# Designing a minibinder for the strands of ribosomal protein uS17c

This site on small ribosomal subunit protein uS17c poses a mixed chemical problem. An exposed β-strand offers backbone hydrogen bonds, while the side chains around it place positively charged lysines and arginines beside isoleucines, threonines and tyrosines. A binder meets charged, polar and oily surfaces all at once.

Target sequence: MTSKETIGIVVSNKMDKTVTVRVKNPIAHKKYGKIITRTNKYYVHDPSNTCKIGDKVKIQETRPLSKNKRWKIIELIQH

Starting minibinder, 90 residues: GLPEEYPEDFVEDLRKNLEELIDEIKKEGIRNPYEINELVENKIDEVLDKYFPNPSMEFIYELVFDLKTLTLYVYFFAKKKTEEFKFKFN

In silico complex, binder last:
Amino acid sequence: MTSKETIGIVVSNKMDKTVTVRVKNPIAHKKYGKIITRTNKYYVHDPSNTCKIGDKVKIQETRPLSKNKRWKIIELIQH
Amino acid sequence: GLPEEYPEDFVEDLRKNLEELIDEIKKEGIRNPYEINELVENKIDEVLDKYFPNPSMEFIYELVFDLKTLTLYVYFFAKKKTEEFKFKFN
Repeated sequence: MTSKETIGIVVSNKMDKTVTVRVKNPIAHKKYGKIITRTNKYYVHDPSNTCKIGDKVKIQETRPLSKNKRWKIIELIQH
Repeated sequence: GLPEEYPEDFVEDLRKNLEELIDEIKKEGIRNPYEINELVENKIDEVLDKYFPNPSMEFIYELVFDLKTLTLYVYFFAKKKTEEFKFKFN
């Protein structure tokens, strides 16, 4: 199984042991005069309830922890 | 995974919230497309939390600011249908 890691910002921590993380994937600007941003929003396992809104976190894809929760916190980069 | 489609109440409430935000942006004189995109993304997160407070699905959305037409497009991707929102700044 290949595990992916990415970095995002915590945008909600209202759930028990789960945070919502926004991962921005800037798409290269084209000469056509457009600014394009694609964003993924993931539910991420935070078993200690330690993440706060605005925290920069590293997350790792896991086997599903619930129907739609397949990510976990592996590092708090910035508090 | 991605939803099959977005609930109509979410789509309508998001449209209303974004319309109100765009009106505020115009009134405040904010012209920087990067700043506009960030403000819009923050509102999107707020509305998503209102309608999807429990882990139910993953979300992919895209903001396209067209500098030639001064138009912001917002796309919400689903398996069967992409929702599109269009806001002019002219």

Every structure and binding effect described here comes from computation, not from measurement.

In the starting design, the binder's first strand pairs with the target strand that runs from G33 to Y43. The binder's second helix lies alongside, presenting acidic residues to target R22, K24 and K41. Each variant is made from the parent, meaning the best design so far, and is compared with it. All mutations are in the binder.

## L63T

L63, in the first strand, shares a backbone hydrogen bond with target T37. With threonine in its place, computed binding is about the same, and the parent stays. T63 keeps the bond, which suggests that the pairing does not need the leucine side chain.

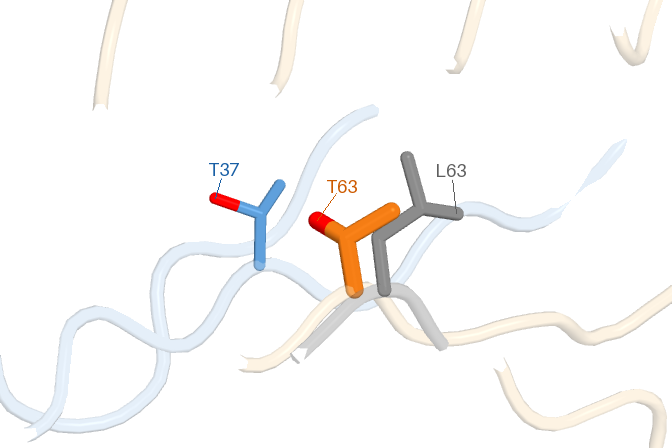
L63T is shown beside target T37, with the old side chain in gray, the new one in orange and the target in blue. Here and below, any dashes link polar atoms that lie close in one sampled model; the description keeps to bonds found in a majority of the models.

## D66Y

D66, near the end of that strand, forms a salt bridge with target K34. Tyrosine here has a strongly negative predicted effect and is dropped. The variant cannot be placed reliably on the target, so contacts offer no explanation. The small acidic side chain may matter for local shape as well as charge.

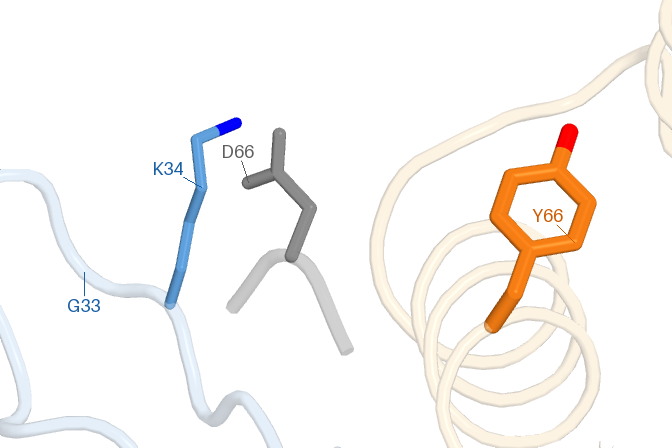
D66Y is overlaid on the parent's pose, near target G33 and K34.

## E38Y and E41K

Both glutamates sit on the second helix and form salt bridges with target R22 and K24. E41 also rests against target R22 and hydrogen-bonds to target T39. Computed binding goes down, and the pair is discarded. No dependable pose emerges. Removing two acids and adding a lysine opposite a basic patch is a plausible cause, though neither mutation can be blamed alone.

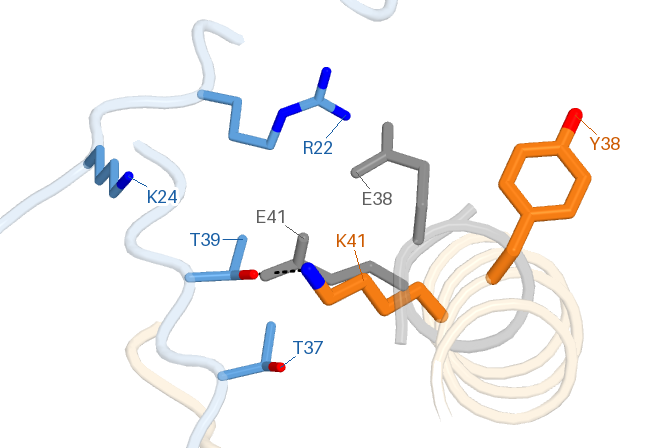
E38Y and E41K are shown with target R22, K24, T37 and T39.

## E41N

Here only E41 changes, placing a shorter, neutral asparagine opposite target R22, K24 and T39. By the score, the variant is about level with the parent, which stays. N41 hardly reaches those residues, and the salt bridges from binder D49 to target K41 and from binder D66 to target K34 disappear. Binder N37 gains a hydrogen bond to target T37. The charge of E41 seems dispensable, perhaps because neighboring acids still serve the patch.

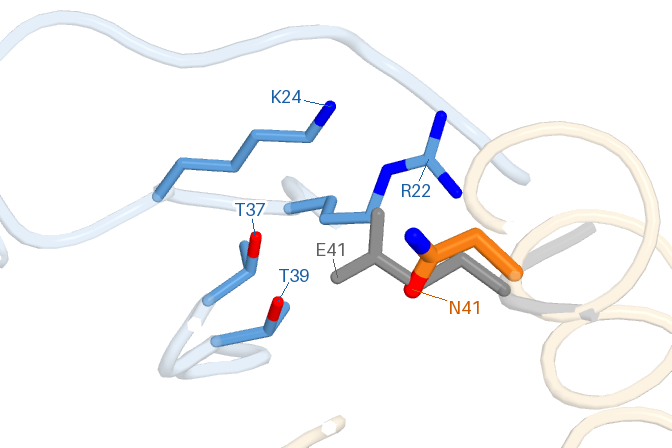
E41N is shown with target R22, K24, T37 and T39.

## E62R and D66I

On the first strand, E62 lies against target I36 and R38 and pairs its charge with the arginine, while D66 pairs with target K34. Computed binding goes down sharply, and neither mutation is kept. The complex has no trustworthy pose. The shift toward positive charge may hurt, or the loss of D66 may be enough by itself.

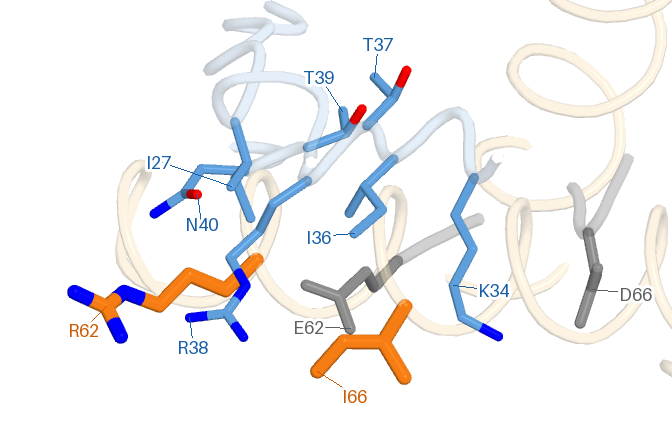
E62R and D66I are overlaid on the parent's pose, with target I27, K34, I36, T37, R38, T39 and N40.

## L48Q and E58Y

Helix residue L48 leans on target K41. Loop residue E58 contacts target Y42 and forms a salt bridge with target R70. The predicted effect is roughly neutral, so the parent stands. Q48 keeps the packing and adds a hydrogen bond to target K41, whereas Y58 gives up both partners and only grazes that lysine. Gains and losses may cancel.

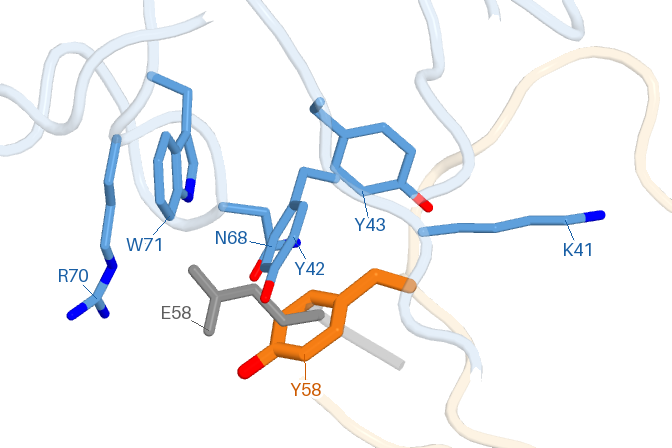
E58Y is shown with target K41, Y42, Y43, N68, R70 and W71.

## N37Y and N54F

N37, on the second helix, only brushes target I35 and T37. N54, in the loop, has a backbone hydrogen bond with target Y43. Computed binding goes up, and this variant becomes the parent.

Y37 lies against target I35 and T37 and hydrogen-bonds to the backbone of I35, using both the nonpolar and polar character of tyrosine. F54 simply retains the backbone bond, and binder D66 loses its salt bridge. The contacts point to Y37 as the likelier contributor, but the mutations are not tested separately.

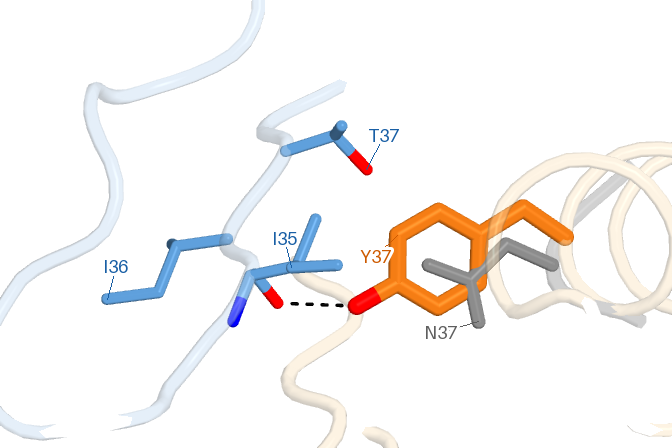
N37Y is shown with target I35, I36 and T37.

## P55F

P55, in the loop before the first strand, nestles against target M15 and Y43. The phenylalanine variant is inferior by the score and is set aside. F55 contacts target T18 instead. Proline's compact ring probably fits the original spot better, and its rigidity may help shape the loop.

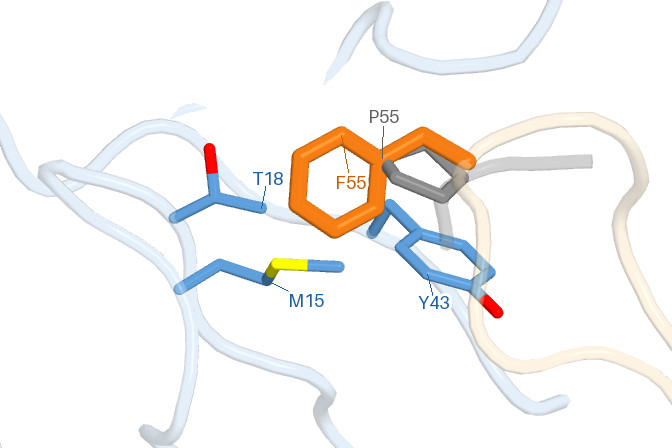
P55F is shown with target M15, T18 and Y43.

## L63Y

L63, the backbone partner of target T37, now becomes tyrosine. The predicted effect is negative, so leucine stays. Y63 keeps the bond and adds packing against target T37. However, although the helix gains some contacts, binder E41, N42 and D49 lose polar links to target K24, R22 and K41, respectively. Since the smaller threonine is tolerated, the bulky ring may be displacing the helix.

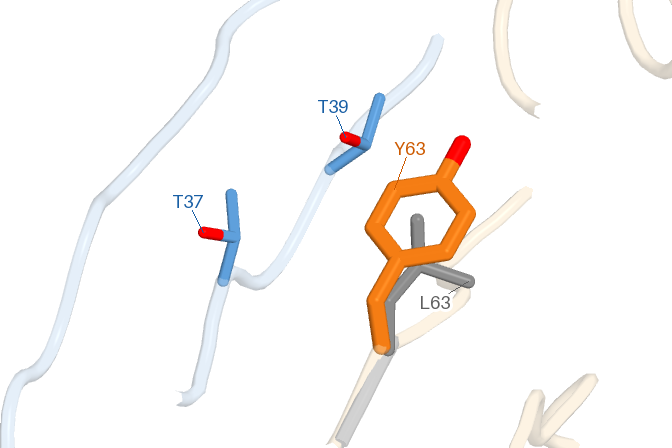
L63Y is shown with target T37 and T39.

## M57V and Y61K

Loop residue M57 makes only glancing contact with target Y43 and N68. Strand residue Y61 pairs with the backbone of target T39 and also packs against it. This variant is far inferior by the score and is not kept. Its placement on the target is uncertain. Trading an aromatic ring for a positive charge near basic target residues is a likely cause, though M57V may contribute.

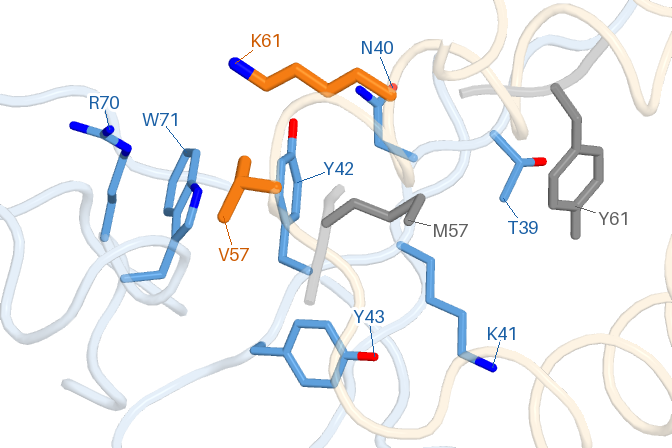
M57V and Y61K are overlaid on the parent's pose, with target T39, N40, K41, Y42, Y43, R70 and W71.

## E58R and F65K

In the current parent, E58 rests on target Y42, and strand residue F65 pairs with the backbone of target I35. Making both basic sends computed binding steeply down, and the parent is retained. There is no reliable pose to inspect. The basic target may repel the added charges, and losing the phenylalanine could also disturb the binder's own packing.

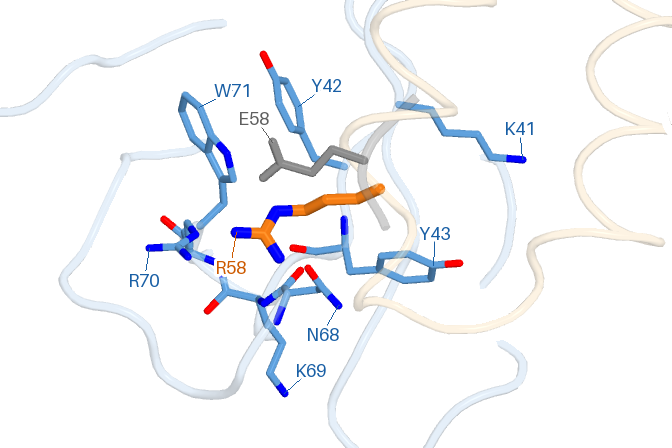
E58R is overlaid on the parent's pose, with target K41, Y42, Y43, N68, K69, R70 and W71.

## I60E

I60, in the first strand, lies against target R38. Glutamate here has a positive predicted effect and is carried forward. E60 still packs against that arginine, now forms a salt bridge with it, and also reaches target N40. The likely advantage is that glutamate's methylene groups preserve packing while its carboxylate meets a charge that isoleucine cannot.

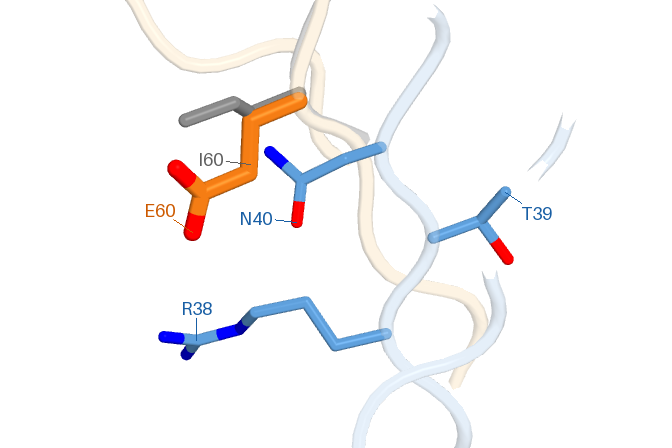
I60E is shown with target R38, T39 and N40.

## Y61W

Y61 contacts target T39 through both packing and backbone pairing. With tryptophan, the variant is superior by the score and becomes the parent. W61 keeps these interactions and extends to target R22 and K41. Arginine and lysine have long hydrocarbon stems, and the broader indole ring probably covers them better than tyrosine does.

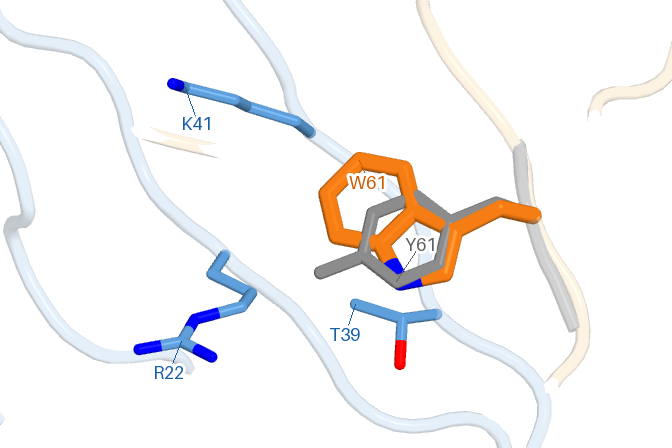
Y61W is shown with target R22, T39 and K41.

## L48W and D66S

In this parent, L48 scarcely meets target K41, and D66 rests against target K34. The predicted effect of the pair is strongly negative, and both are dropped. W48 packs against target K41 and Y43, but binder D49 loses its salt bridge to the former and binder F52 its backbone hydrogen bond to the latter. S66 only skims target G33 and K34. Crowding by tryptophan, loss of the aspartate, or both could be responsible.

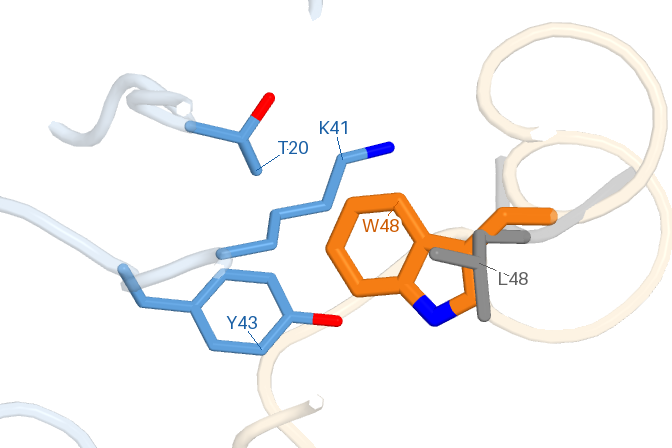
L48W is shown with target T20, K41 and Y43.

## V64P

V64 sits within the paired strand, against target K34 and I36. With proline, computed binding goes far down, so valine stays. No convincing complex is predicted. Proline lacks a backbone NH and restricts backbone angles, so it probably distorts the strand between binder L63 and F65, both of which pair with the target.

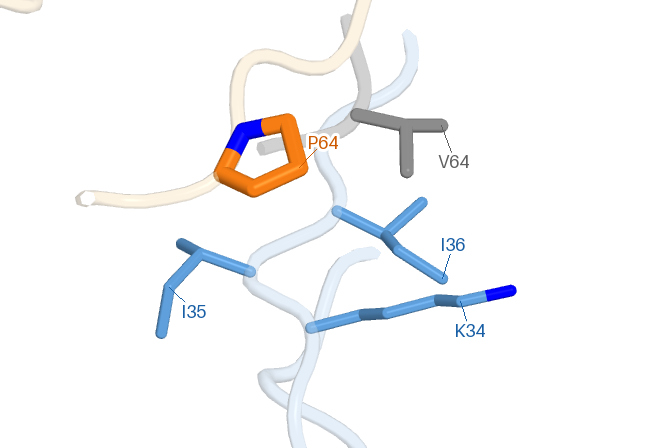
V64P is overlaid on the parent's pose, with target K34, I35 and I36.

## F65Y

F65 hydrogen-bonds to target I35, backbone to backbone. Adding a hydroxyl to its ring leaves computed binding essentially unchanged, and the mutation is not adopted. Y65 makes the same bond, suggesting that either aromatic residue supports the strand.

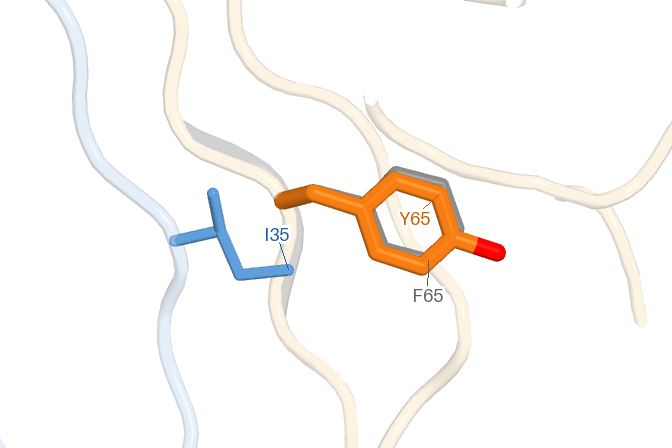
F65Y is shown with target I35.

## N17S

N17 lies on the first helix and has no consistent contact with the target. The serine variant roughly ties with the parent by the score and is not kept. S17 also stays clear of the target, which probably explains the result despite small contact shifts elsewhere.

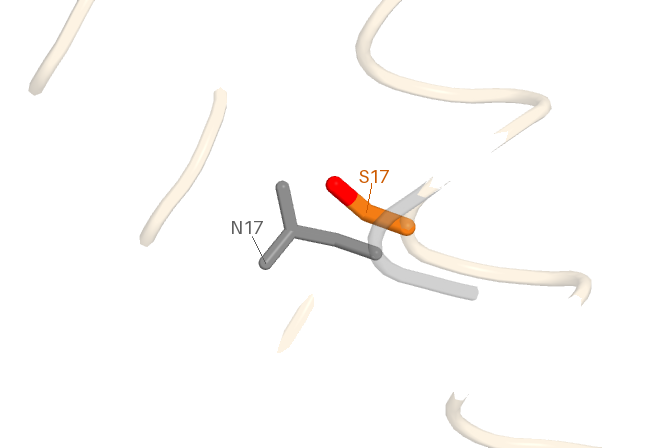
N17S is shown with no target residue near enough to draw.

## F59Y

At the start of the first strand, F59 makes backbone hydrogen bonds with target N40 and K41 and packs against target K41 and Y43. Computed binding goes down by a large margin, and phenylalanine stays. Y59 retains only the backbone pairing with target K41. Binder F52 also loses its bond to target Y43. The added hydroxyl, harmless at binder position 65, probably cannot be accommodated here without shifting the ring and the nearby loop.

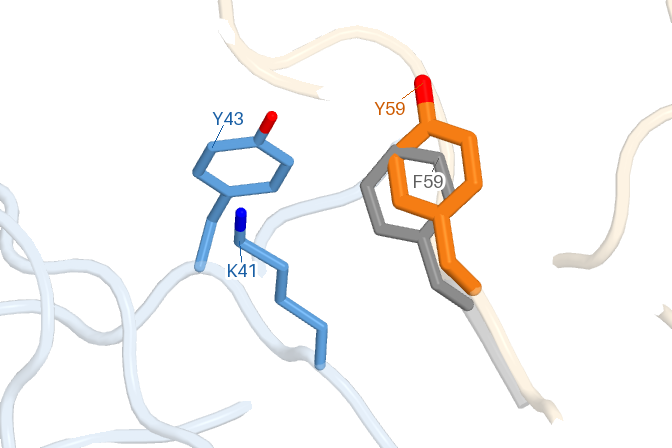
F59Y is shown with target K41 and Y43.

## M57Y and E62K

M57 lightly touches target Y43 and N68, while E62 rests on target I36 and forms a salt bridge with target R38. The predicted effect is positive, and both mutations are kept.

Y57 hardly contacts target Y43. K62 still rests on target I36 but puts a positive charge near target R38, so the local contacts do not explain the gain. Adjustments along the helix may contribute: binder E38 gains a salt bridge with target K24, and binder E41 and D45 gain backbone hydrogen bonds with target R22 and K41. Neither mutation can be credited alone.

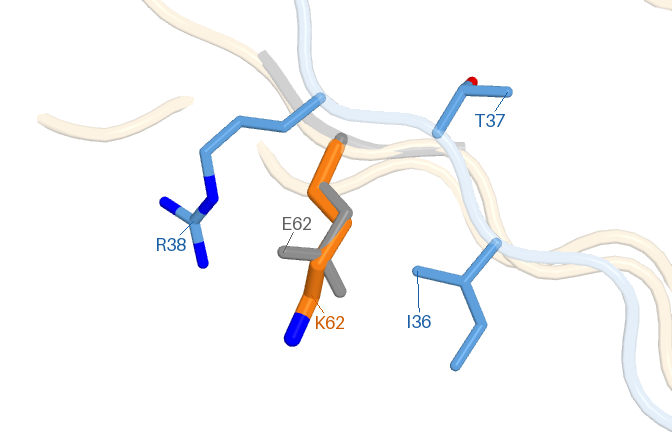
E62K is shown with target I36, T37 and R38.

## The final design

The best design carries N37Y, N54F, M57Y, I60E, Y61W and E62K. By the score it is far superior to the start, and its interface is predicted with confidence.

Final sequence: GLPEEYPEDFVEDLRKNLEELIDEIKKEGIRNPYEIYELVENKIDEVLDKYFPFPSYEFEWKLVFDLKTLTLYVYFFAKKKTEEFKFKFN

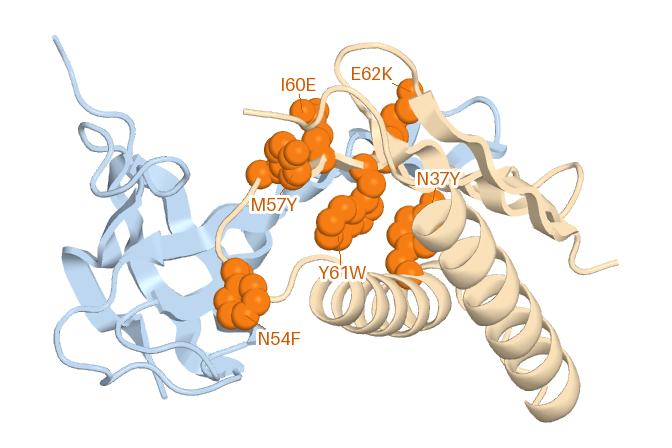
The whole final complex is shown with the target in pale blue, the binder in pale orange and the side chains that differ from the start as orange spheres.

## What this target wants from a binder

The predictions favor an unbroken strand, with binder positions 59, 61, 63, 65 and 67 pairing with the backbones of target K41, T39, T37, I35 and G33. Along it, they favor phenylalanine at 59, glutamate at 60 facing target R38, and tryptophan at 61 spanning target R22, T39 and K41. Binder position 63 accepts leucine or threonine, and 65 accepts phenylalanine or tyrosine.

On the helix, the favored designs direct E38, D45 and D49 toward the target's basic residues and lay Y37 over target I35 and T37, although Y37 is only tested together with F54. In the loop, they keep P55 against target M15 and Y43.

The predictions disfavor proline at binder position 64, tyrosine at 59 or 63, and phenylalanine at 55. Every variant that replaces D66 fares far worse, even though its salt bridge is not always present. Added positive charge calls for caution: it appears only in double mutants, and all of them lower computed binding except M57Y with E62K.